# Editing a minibinder against the hepatitis E virus macro domain

The target is the macro domain of non-structural polyprotein pORF1 from hepatitis E virus genotype 1: ARHRRLLFTYPDGSKVFAGSLFESTCTWLVNASNVDHRPGGGLCHAFYQRYPASFDAASFVMRDGAAAYTLTPRPIIHAVAPDYRLEHNPKRLEAAYRETCSRLGTAAYPLLGTGIYQVPIGPSFDAWERNHRPGDELYLPELAARW

The starting design is a 63-residue, three-helix minibinder: MSKKDEAYNVMFDAFAEKAESGPFPTPEAQREVLERQKEGVPNPEVVARARERFYAVQERKNR

Computed backbone of the complex, before any changes:
Amino acid sequence: ARHRRLLFTYPDGSKVFAGSLFESTCTWLVNASNVDHRPGGGLCHAFYQRYPASFDAASFVMRDGAAAYTLTPRPIIHAVAPDYRLEHNPKRLEAAYRETCSRLGTAAYPLLGTGIYQVPIGPSFDAWERNHRPGDELYLPELAARW
Amino acid sequence: MSKKDEAYNVMFDAFAEKAESGPFPTPEAQREVLERQKEGVPNPEVVARARERFYAVQERKNR
């Protein structure tokens, strides 16, 4: 059964859900990717399991703050947040979100970097709020949900 | 409490439950990550709840 819960809606029609972004009807799904092009744990692993061809096609992510767009088998954006285990970098966090906005259609997002890379929730949420486009969706993890 | 504060609570609840099975095997490491995750959360009531929630989950798991 579908499990996403709407938490709230912004004036521009963008929405925040608890649940899986894979339930979104947005054109684009945004993956929280990494500089090493490796399917780690969590969401990145879930993207690899569902869309291995897209993951393989995005094999050349050059640095944090970058995004790679793939269309097959469906529109996916692989965005790389900075690794806050190494260095707190708000400019590159902002860039990771901003680089996902060169598109037609809406996008469904996780909070970039808040998993293994330990980007704090607040800064990531704020960066999404500053960069998202009208009608975009943000998906927060839920206790029962898997990535 | 704002709607964005509710979203923070959702995230912190998920963090507290996942910490047991994450890459942070000791309570000290989990506490350190929790404190870092609270950076930039403006409402002190949300921060206080996140801490209380984390310790309650840890206490339940350590019985």
């Amino acid at each position: 059964a579908r499990h996403r819960r709407l938490l709230f809606t912004y004036p521009d029609g963008s929405k925040v859900f608890a649940g899986s972004l894979f339930e979104s009807t947005c054109t684009w799904l945004v993956n929280a990717s990494n500089v090493d092009h490796r399917p780690g744990g969590g969401l990145c692993h879930a993207f690899y399991q569902r869309y291995p061809a897209s993951f393989d096609a995005a094999s050349f992510v050059m640095r944090d703050g970058a995004a790679a767009y793939t269309l097959t088998p469906r529109p996916i954006i692989h965005a790389v947040a900075p690794d806050y285990r190494l260095e707190h970098n708000p400019k590159r966090l902002e860039a990771a979100y901003r680089e996902t906005c060169s598109r037609l259609g809406t996008a469904a997002y996780p909070l970039l970097g808040t998993g293994i890379y330990q980007v704090p929730i607040g800064p990531s949420f704020d960066a999404w709020e500053r960069n998202h486009r009208p009608g975009d969706e943000l998906y927060l993890p839920e206790l029962a949900a898997r990535w | 409490m704002s709607k964005k504060d509710e979203a923070y609570n959702v995230m912190f609840d998920a963090f507290a439950e996942k910490a047991e099975s994450g890459p942070f095997p000791t309570p000290e490491a989990q506490r350190e990550v929790l404190e870092r995750q609270k950076e930039g959360v403006p409402n002190p009531e949300v921060v206080a709840r996140a801490r209380e929630r984390f310790y309650a989950v840890q206490e339940r798991k350590n019985r």

The site on the target spans a helix bearing Ile121, Gly122, Phe125, Asp126 and Glu129, and the preceding loop from Thr114 to Pro120. It also takes in strand residues Leu7, Phe8 and Leu140 and the loop from Pro141 to Leu143.

All structures and effects on binding come from computation, not experiment. Each mutant is made from, and compared with, the best design so far, called the reference. Residues below are the binder's unless assigned to the target.

## M11A/Q37A/P42K

Assessed for binding, the M11A/Q37A/P42K mutant is predicted to roughly match the starting design. The edits shorten side chains in helices 1 and 2 and replace a loop proline with lysine. Neither design has a reliable placement on the target, so contacts cannot be compared. The start remains the reference.

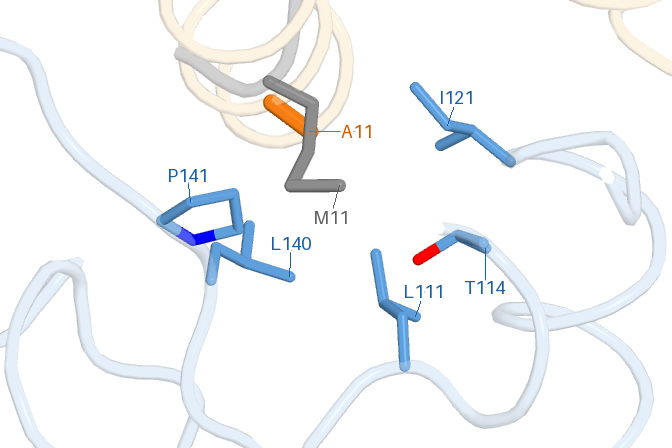
M11A, with the old side chain gray, the new one orange, and target Leu111, Ile121 and Pro141 among the residues in blue. Dashes in these pictures mark polar contacts in a single prediction; the discussion ignores those that don't recur across predictions.

## Q37A

Consider Q37A alone, which tends to worsen predicted binding and is dropped. Helix 2 loses a polar amide, but the binder's position is uncertain before and after, leaving the cause unknown.

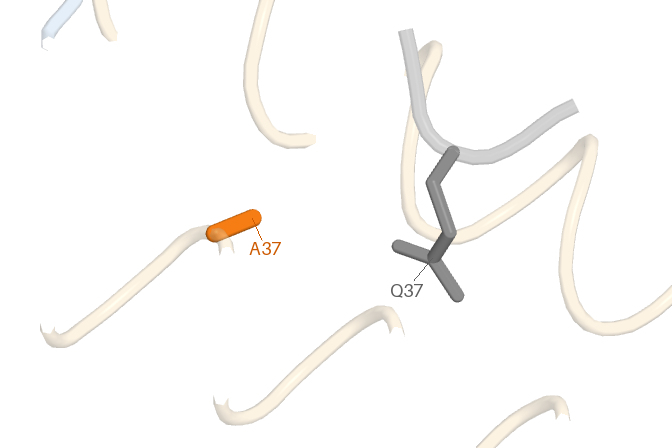
Q37A, with the old binder overlaid on the new pose and no target residue close enough to draw.

## K18F/Q37A/V41I

In this binder, K18F/Q37A/V41I boosts predicted binding and becomes the reference. A defined complex emerges, in which Ala37 forms a backbone-to-backbone hydrogen bond with target Ile121. Loop residue Ile41 grazes target Gly122, while Phe18 in helix 1 has no consistent partner. Since Q37A alone is unfavorable, the gain presumably needs at least one of the other edits.

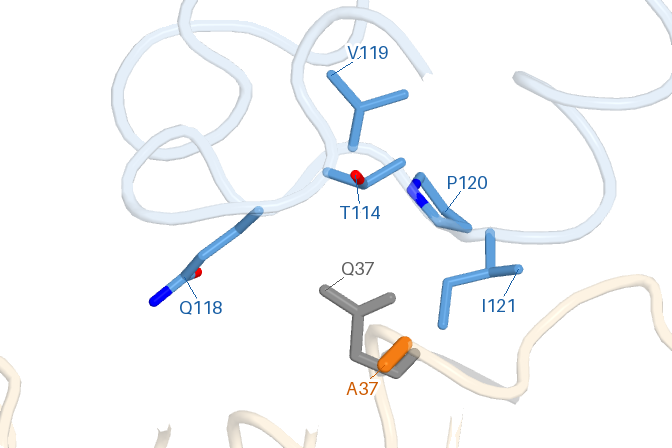
Q37A beside target Thr114, Gln118, Val119, Pro120 and Ile121.

## I41E

It seems that I41E, placed in the reference, is highly unfavorable to modelled binding. Isoleucine's light touch on target Gly122 gives way to an unresolved complex. A carboxylate may be costly in this partly sheltered spot, and Ile41 stays.

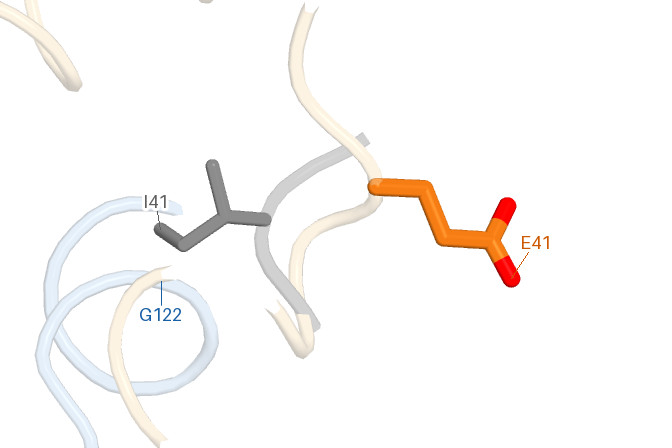
I41E beside target Gly122.

## V10L

The V10L mutant is predicted to bind far less strongly than the reference and is discarded. Val10 in helix 1 rests against target Leu7, whereas the leucine version cannot be placed reliably. The contacts do not explain so large a response to one added carbon.

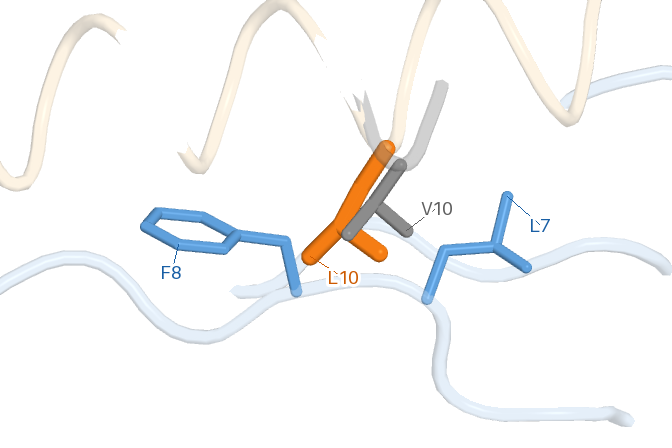
V10L near target Leu7 and Phe8, with the old binder overlaid on the new pose.

## E39W/R53E

Consider E39W/R53E, which greatly worsens computed binding and is not kept. In the reference, loop residue Glu39 lies against target Pro120, and Arg53 in helix 3 brushes target Arg146. The mutant has no clear binding mode, which could reflect the bulky indole, the charge reversal or both.

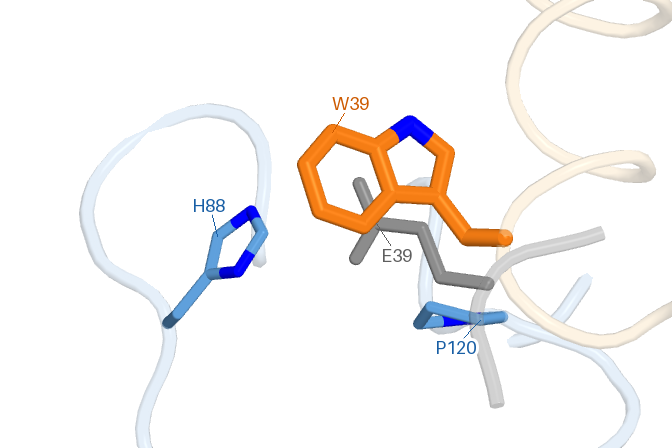
E39W beside target His88 and Pro120.

## A7F/F12L

In this binder, A7F/F12L sharply reduces predicted binding and is set aside. Helix 1 loses its defined seat, where Ala7 meets target Phe125 and Phe12 meets target Ile121. Crowding by a ring at position 7 is plausible, but the two edits cannot be separated here.

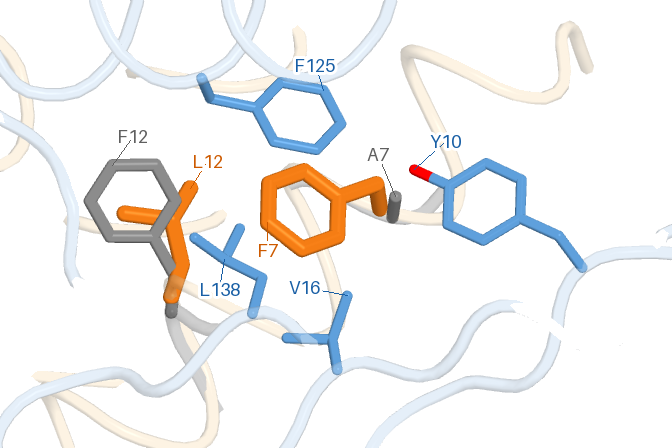
A7F/F12L near target Tyr10, Val16, Phe125 and Leu138, with the old binder overlaid on the new pose.

## P23T

P23T appears strongly unfavorable to modelled binding, so Pro23 stays. This loop proline leans on target Ile116, and with threonine the docking becomes uncertain. The ring may supply both a nonpolar surface and a restraint on the loop's shape.

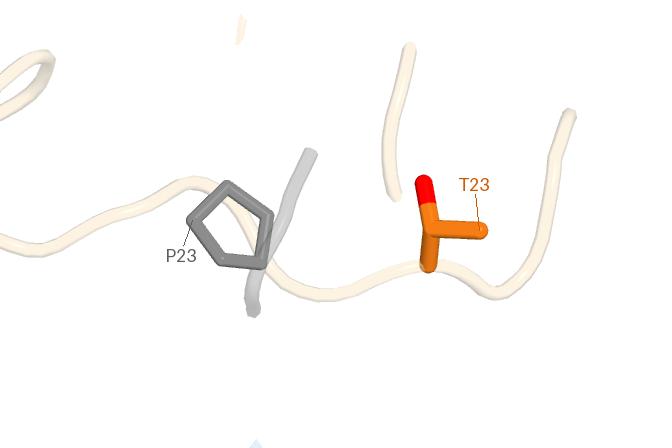
P23T, with the old binder overlaid on the new pose and no target residue close enough to draw.

## M11A/P42K

The M11A/P42K mutant is expected to bind more strongly than the reference and replaces it. Met11 reaches target Leu111, Ile121 and Pro141, of which Ala11 retains only Ile121. However, Phe15 now meets target Ile121 and Phe18 meets target Ile116. Position 42 has no lasting contact in either design.

A smaller residue 11 may let helix 1 bring its rings closer, although P42K could also contribute. Both edits appear in the neutral first mutant, so their value may depend on the surrounding sequence.

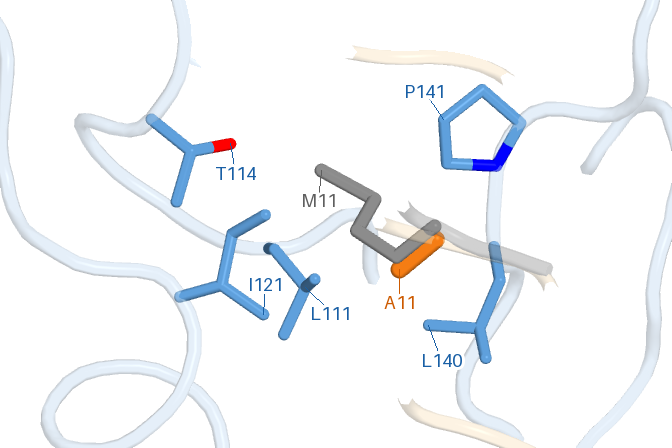
M11A among target Leu111, Thr114, Ile121, Leu140 and Pro141.

## F12L/A29E

Consider F12L/A29E, which weakens predicted binding severely and is dropped. Beforehand, Phe12 contacts target Ile121 and Ala29 in helix 2 has no regular partner. Afterward the complex is poorly defined, and neither the lost ring nor the added charge can be singled out.

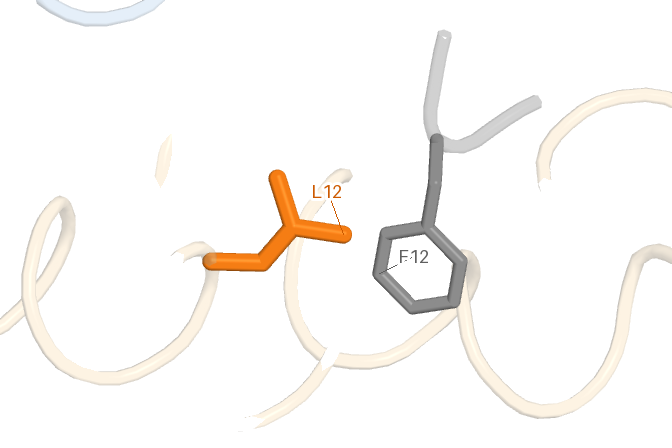
F12L, with the old binder overlaid on the new pose and no target residue close enough to draw.

## V10I/F12L/L34F

In this binder, V10I/F12L/L34F strengthens computed binding, and all three edits carry forward. Ile10 keeps valine's contact with target Leu7 and trades target Leu140 for Glu142. Leu12 still meets target Ile121, and position 34 remains without a steady partner. Phe15 gains target Thr114 and Pro141, and Ala37 settles against target Ile121, while Ala7 and Pro23 loosen from target Phe125 and Ile116, respectively.

The gain may come from this overall resettling. Leucine is evidently acceptable at position 12 here, despite its presence in two earlier unfavorable mutants.

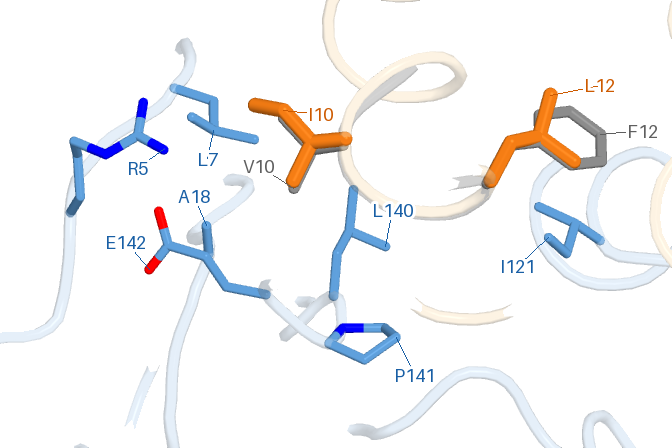
V10I/F12L with target Leu7, Ile121, Leu140, Pro141 and Glu142.

## K4R/I10P/D13I

Placed in the reference, K4R/I10P/D13I seems very unfavorable to predicted binding and is rejected. Lys4 forms salt bridges with target Asp126 and Glu129, Ile10 contacts target Leu7 and Glu142, and Asp13 skims target Leu143. The mutant has no dependable placement. Proline, which lacks the backbone hydrogen a helix needs, is a likely but unisolated cause.

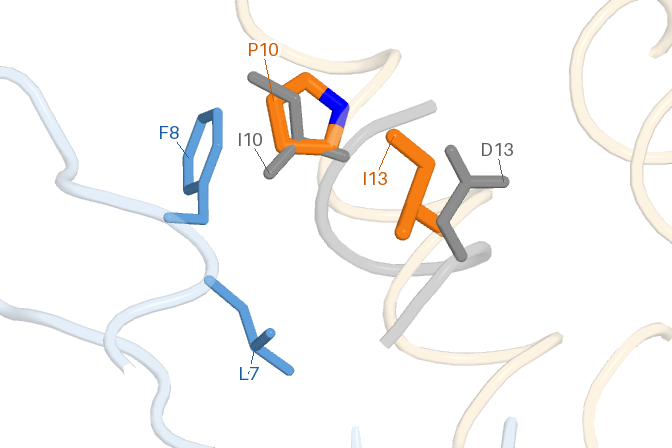
I10P/D13I near target Leu7 and Phe8, with the old binder overlaid on the new pose.

## E17Y/F18Y/E39V

The E17Y/F18Y/E39V mutant is modelled to bind less strongly, and the reference stands. Tyr17 and Val39 preserve the contacts with target Leu143 and Pro120. Tyr18 still covers target Gly115 but exchanges packing against target Ile116 for a hydrogen bond to its backbone, and Phe15 loses target Pro141. The new bond may not repay the lost packing and the cost of removing a hydroxyl from water, though the other edits could also matter.

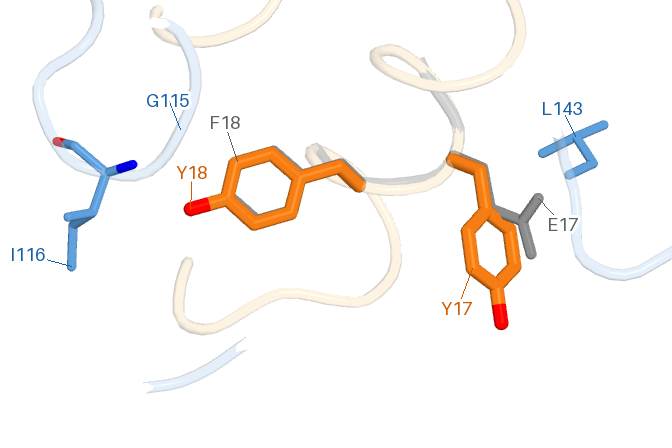
E17Y/F18Y beside target Gly115, Ile116 and Leu143.

## Y8E/P23A

Consider Y8E/P23A, which makes expected binding much worse and is discarded. Tyr8 in helix 1 spreads over target Ile121, Gly122 and Phe125. Glu8 retains only the last and brings its negative charge near target Asp126, while Ala23 loses proline's faint contact with target Ile116. Repulsion and lost packing probably outweigh the new contacts of Ala7 with target Phe125 and Glu17 with target Ala144.

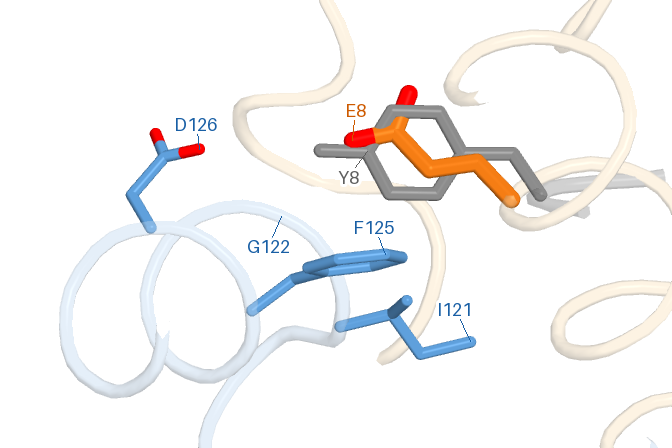
Y8E beside target Ile121, Gly122, Phe125 and Asp126.

## V33F

In this binder, V33F improves predicted binding and is adopted. Val33 in helix 2 scarcely reaches target Gln118, whereas phenylalanine lies against both target Gly115 and Gln118. Pro23 regains its packing with target Ile116, although Ala37 loses its packing with target Ile121. Glycine leaves the loop backbone exposed, and a flat ring is probably well suited to covering it.

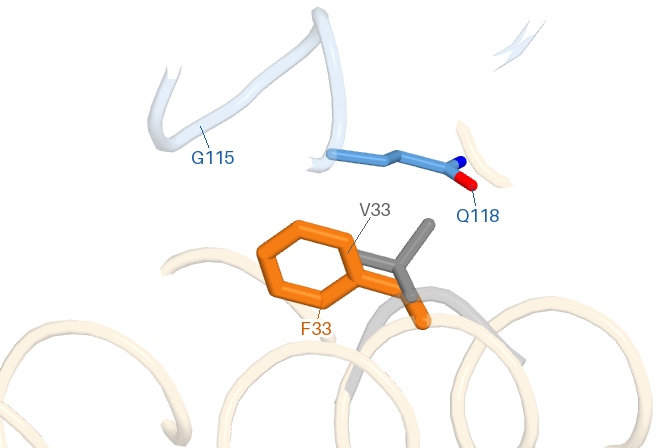
V33F beside target Gly115 and Gln118.

## Y8E/P23A/A48R

It seems that Y8E/P23A/A48R is unfavorable to computed binding, so the reference is unchanged. Glu8 again gives up target Ile121 and Gly122 and approaches target Asp126. Ala23 leaves target Ile116, and position 48 in helix 3 has no stable contact either way. Ala7 and Ala11 gain nonpolar contacts, but Phe18 loses target Gly115 and Phe33 loses target Gln118. Repulsion and poorer coverage of the target loop plausibly explain the decline.

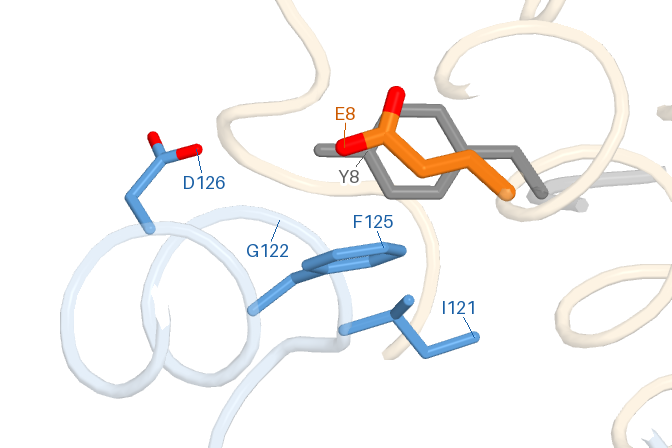
Y8E with target Ile121, Gly122, Phe125 and Asp126.

## A7I/V57M

The A7I/V57M mutant is predicted to bind far more weakly and is not retained. Ala7 lightly touches target Leu7, Phe8, Phe125 and Leu140, while Ile7 presses against target Val16, Phe125 and Leu140. Position 57 in helix 3 makes no persistent contact before or after.

Elsewhere, Ile10 gains target Leu140, Asp13 forms a salt bridge with target Arg146, and Arg36 hydrogen-bonds to target His88. However, Lys4, Ala14 and Phe15 lose packing with target Glu129, Glu142 and Gly115, respectively. Bulk at position 7 may displace helix 1, which would also fit A7F/F12L.

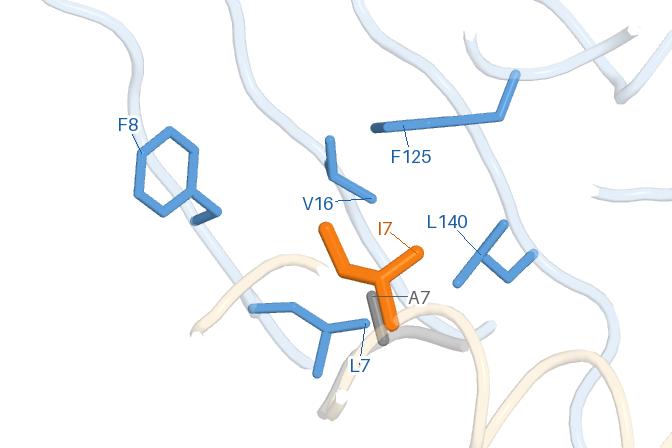
A7I among target Leu7, Phe8, Val16, Phe125 and Leu140.

## I10L/P27E/V57L

Consider I10L/P27E/V57L, which tends to leave predicted binding alone and is not adopted. Leu10 preserves the contact with target Leu7, position 27 stays unengaged, and Leu57 reaches target Trp147. Other gains, including Ala11 on target Leu140, appear to offset losses such as Phe33 on target Gln118. Given the steep decline with V10L, tolerance of leucine at position 10 seems to depend on context.

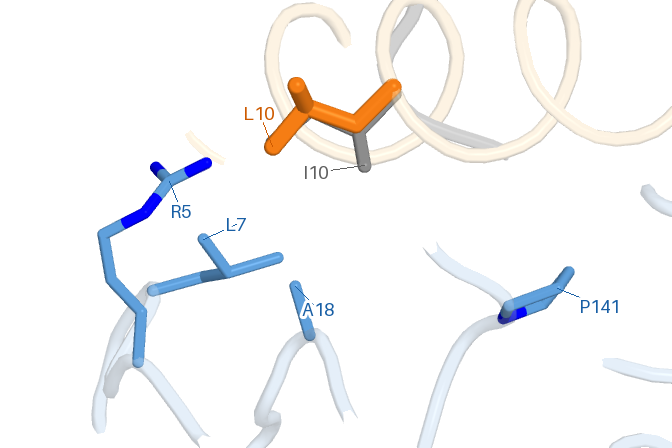
I10L with target Arg5, Leu7, Ala18 and Pro141.

## The resulting design

The best design is the V33F mutant, which carries V10I/M11A/F12L/K18F/V33F/L34F/Q37A/V41I/P42K. It has a confidently modelled interface and is predicted to bind far better than the start.

Its sequence is: MSKKDEAYNIALDAFAEFAESGPFPTPEAQREFFERAKEGIKNPEVVARARERFYAVQERKNR

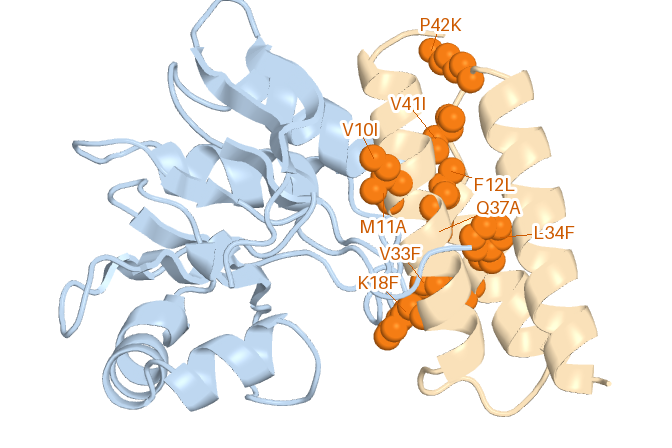
The final complex, with the target pale blue, the binder pale orange and side chains that differ from the start as orange spheres.

## What the predictions favor

The predictions favor a nonpolar surround for target Ile121, built from Tyr8, a small Ala11, Leu12 and Phe15, with a backbone hydrogen bond from Ala37. They also favor rings over the target loop from Thr114 to Gln118, supplied by Phe15, Phe18, Pro23 and Phe33. V33F is the only gain traced to a single edit.

At the edges, an aliphatic residue 10 suits target Leu7, positive Lys4 complements target Asp126 and Glu129, Arg36 hydrogen-bonds to target Gln118, and Glu39 rests on target Pro120.

Single edits argue against glutamate at binder position 41, threonine at 23 and, in one background, leucine at 10. Combined edits suggest, less directly, avoiding bulk at 7, negative charge at 8, proline within helix 1 and tyrosine at 18. Added contacts do not reliably improve predicted binding when they cost packing on the target loop.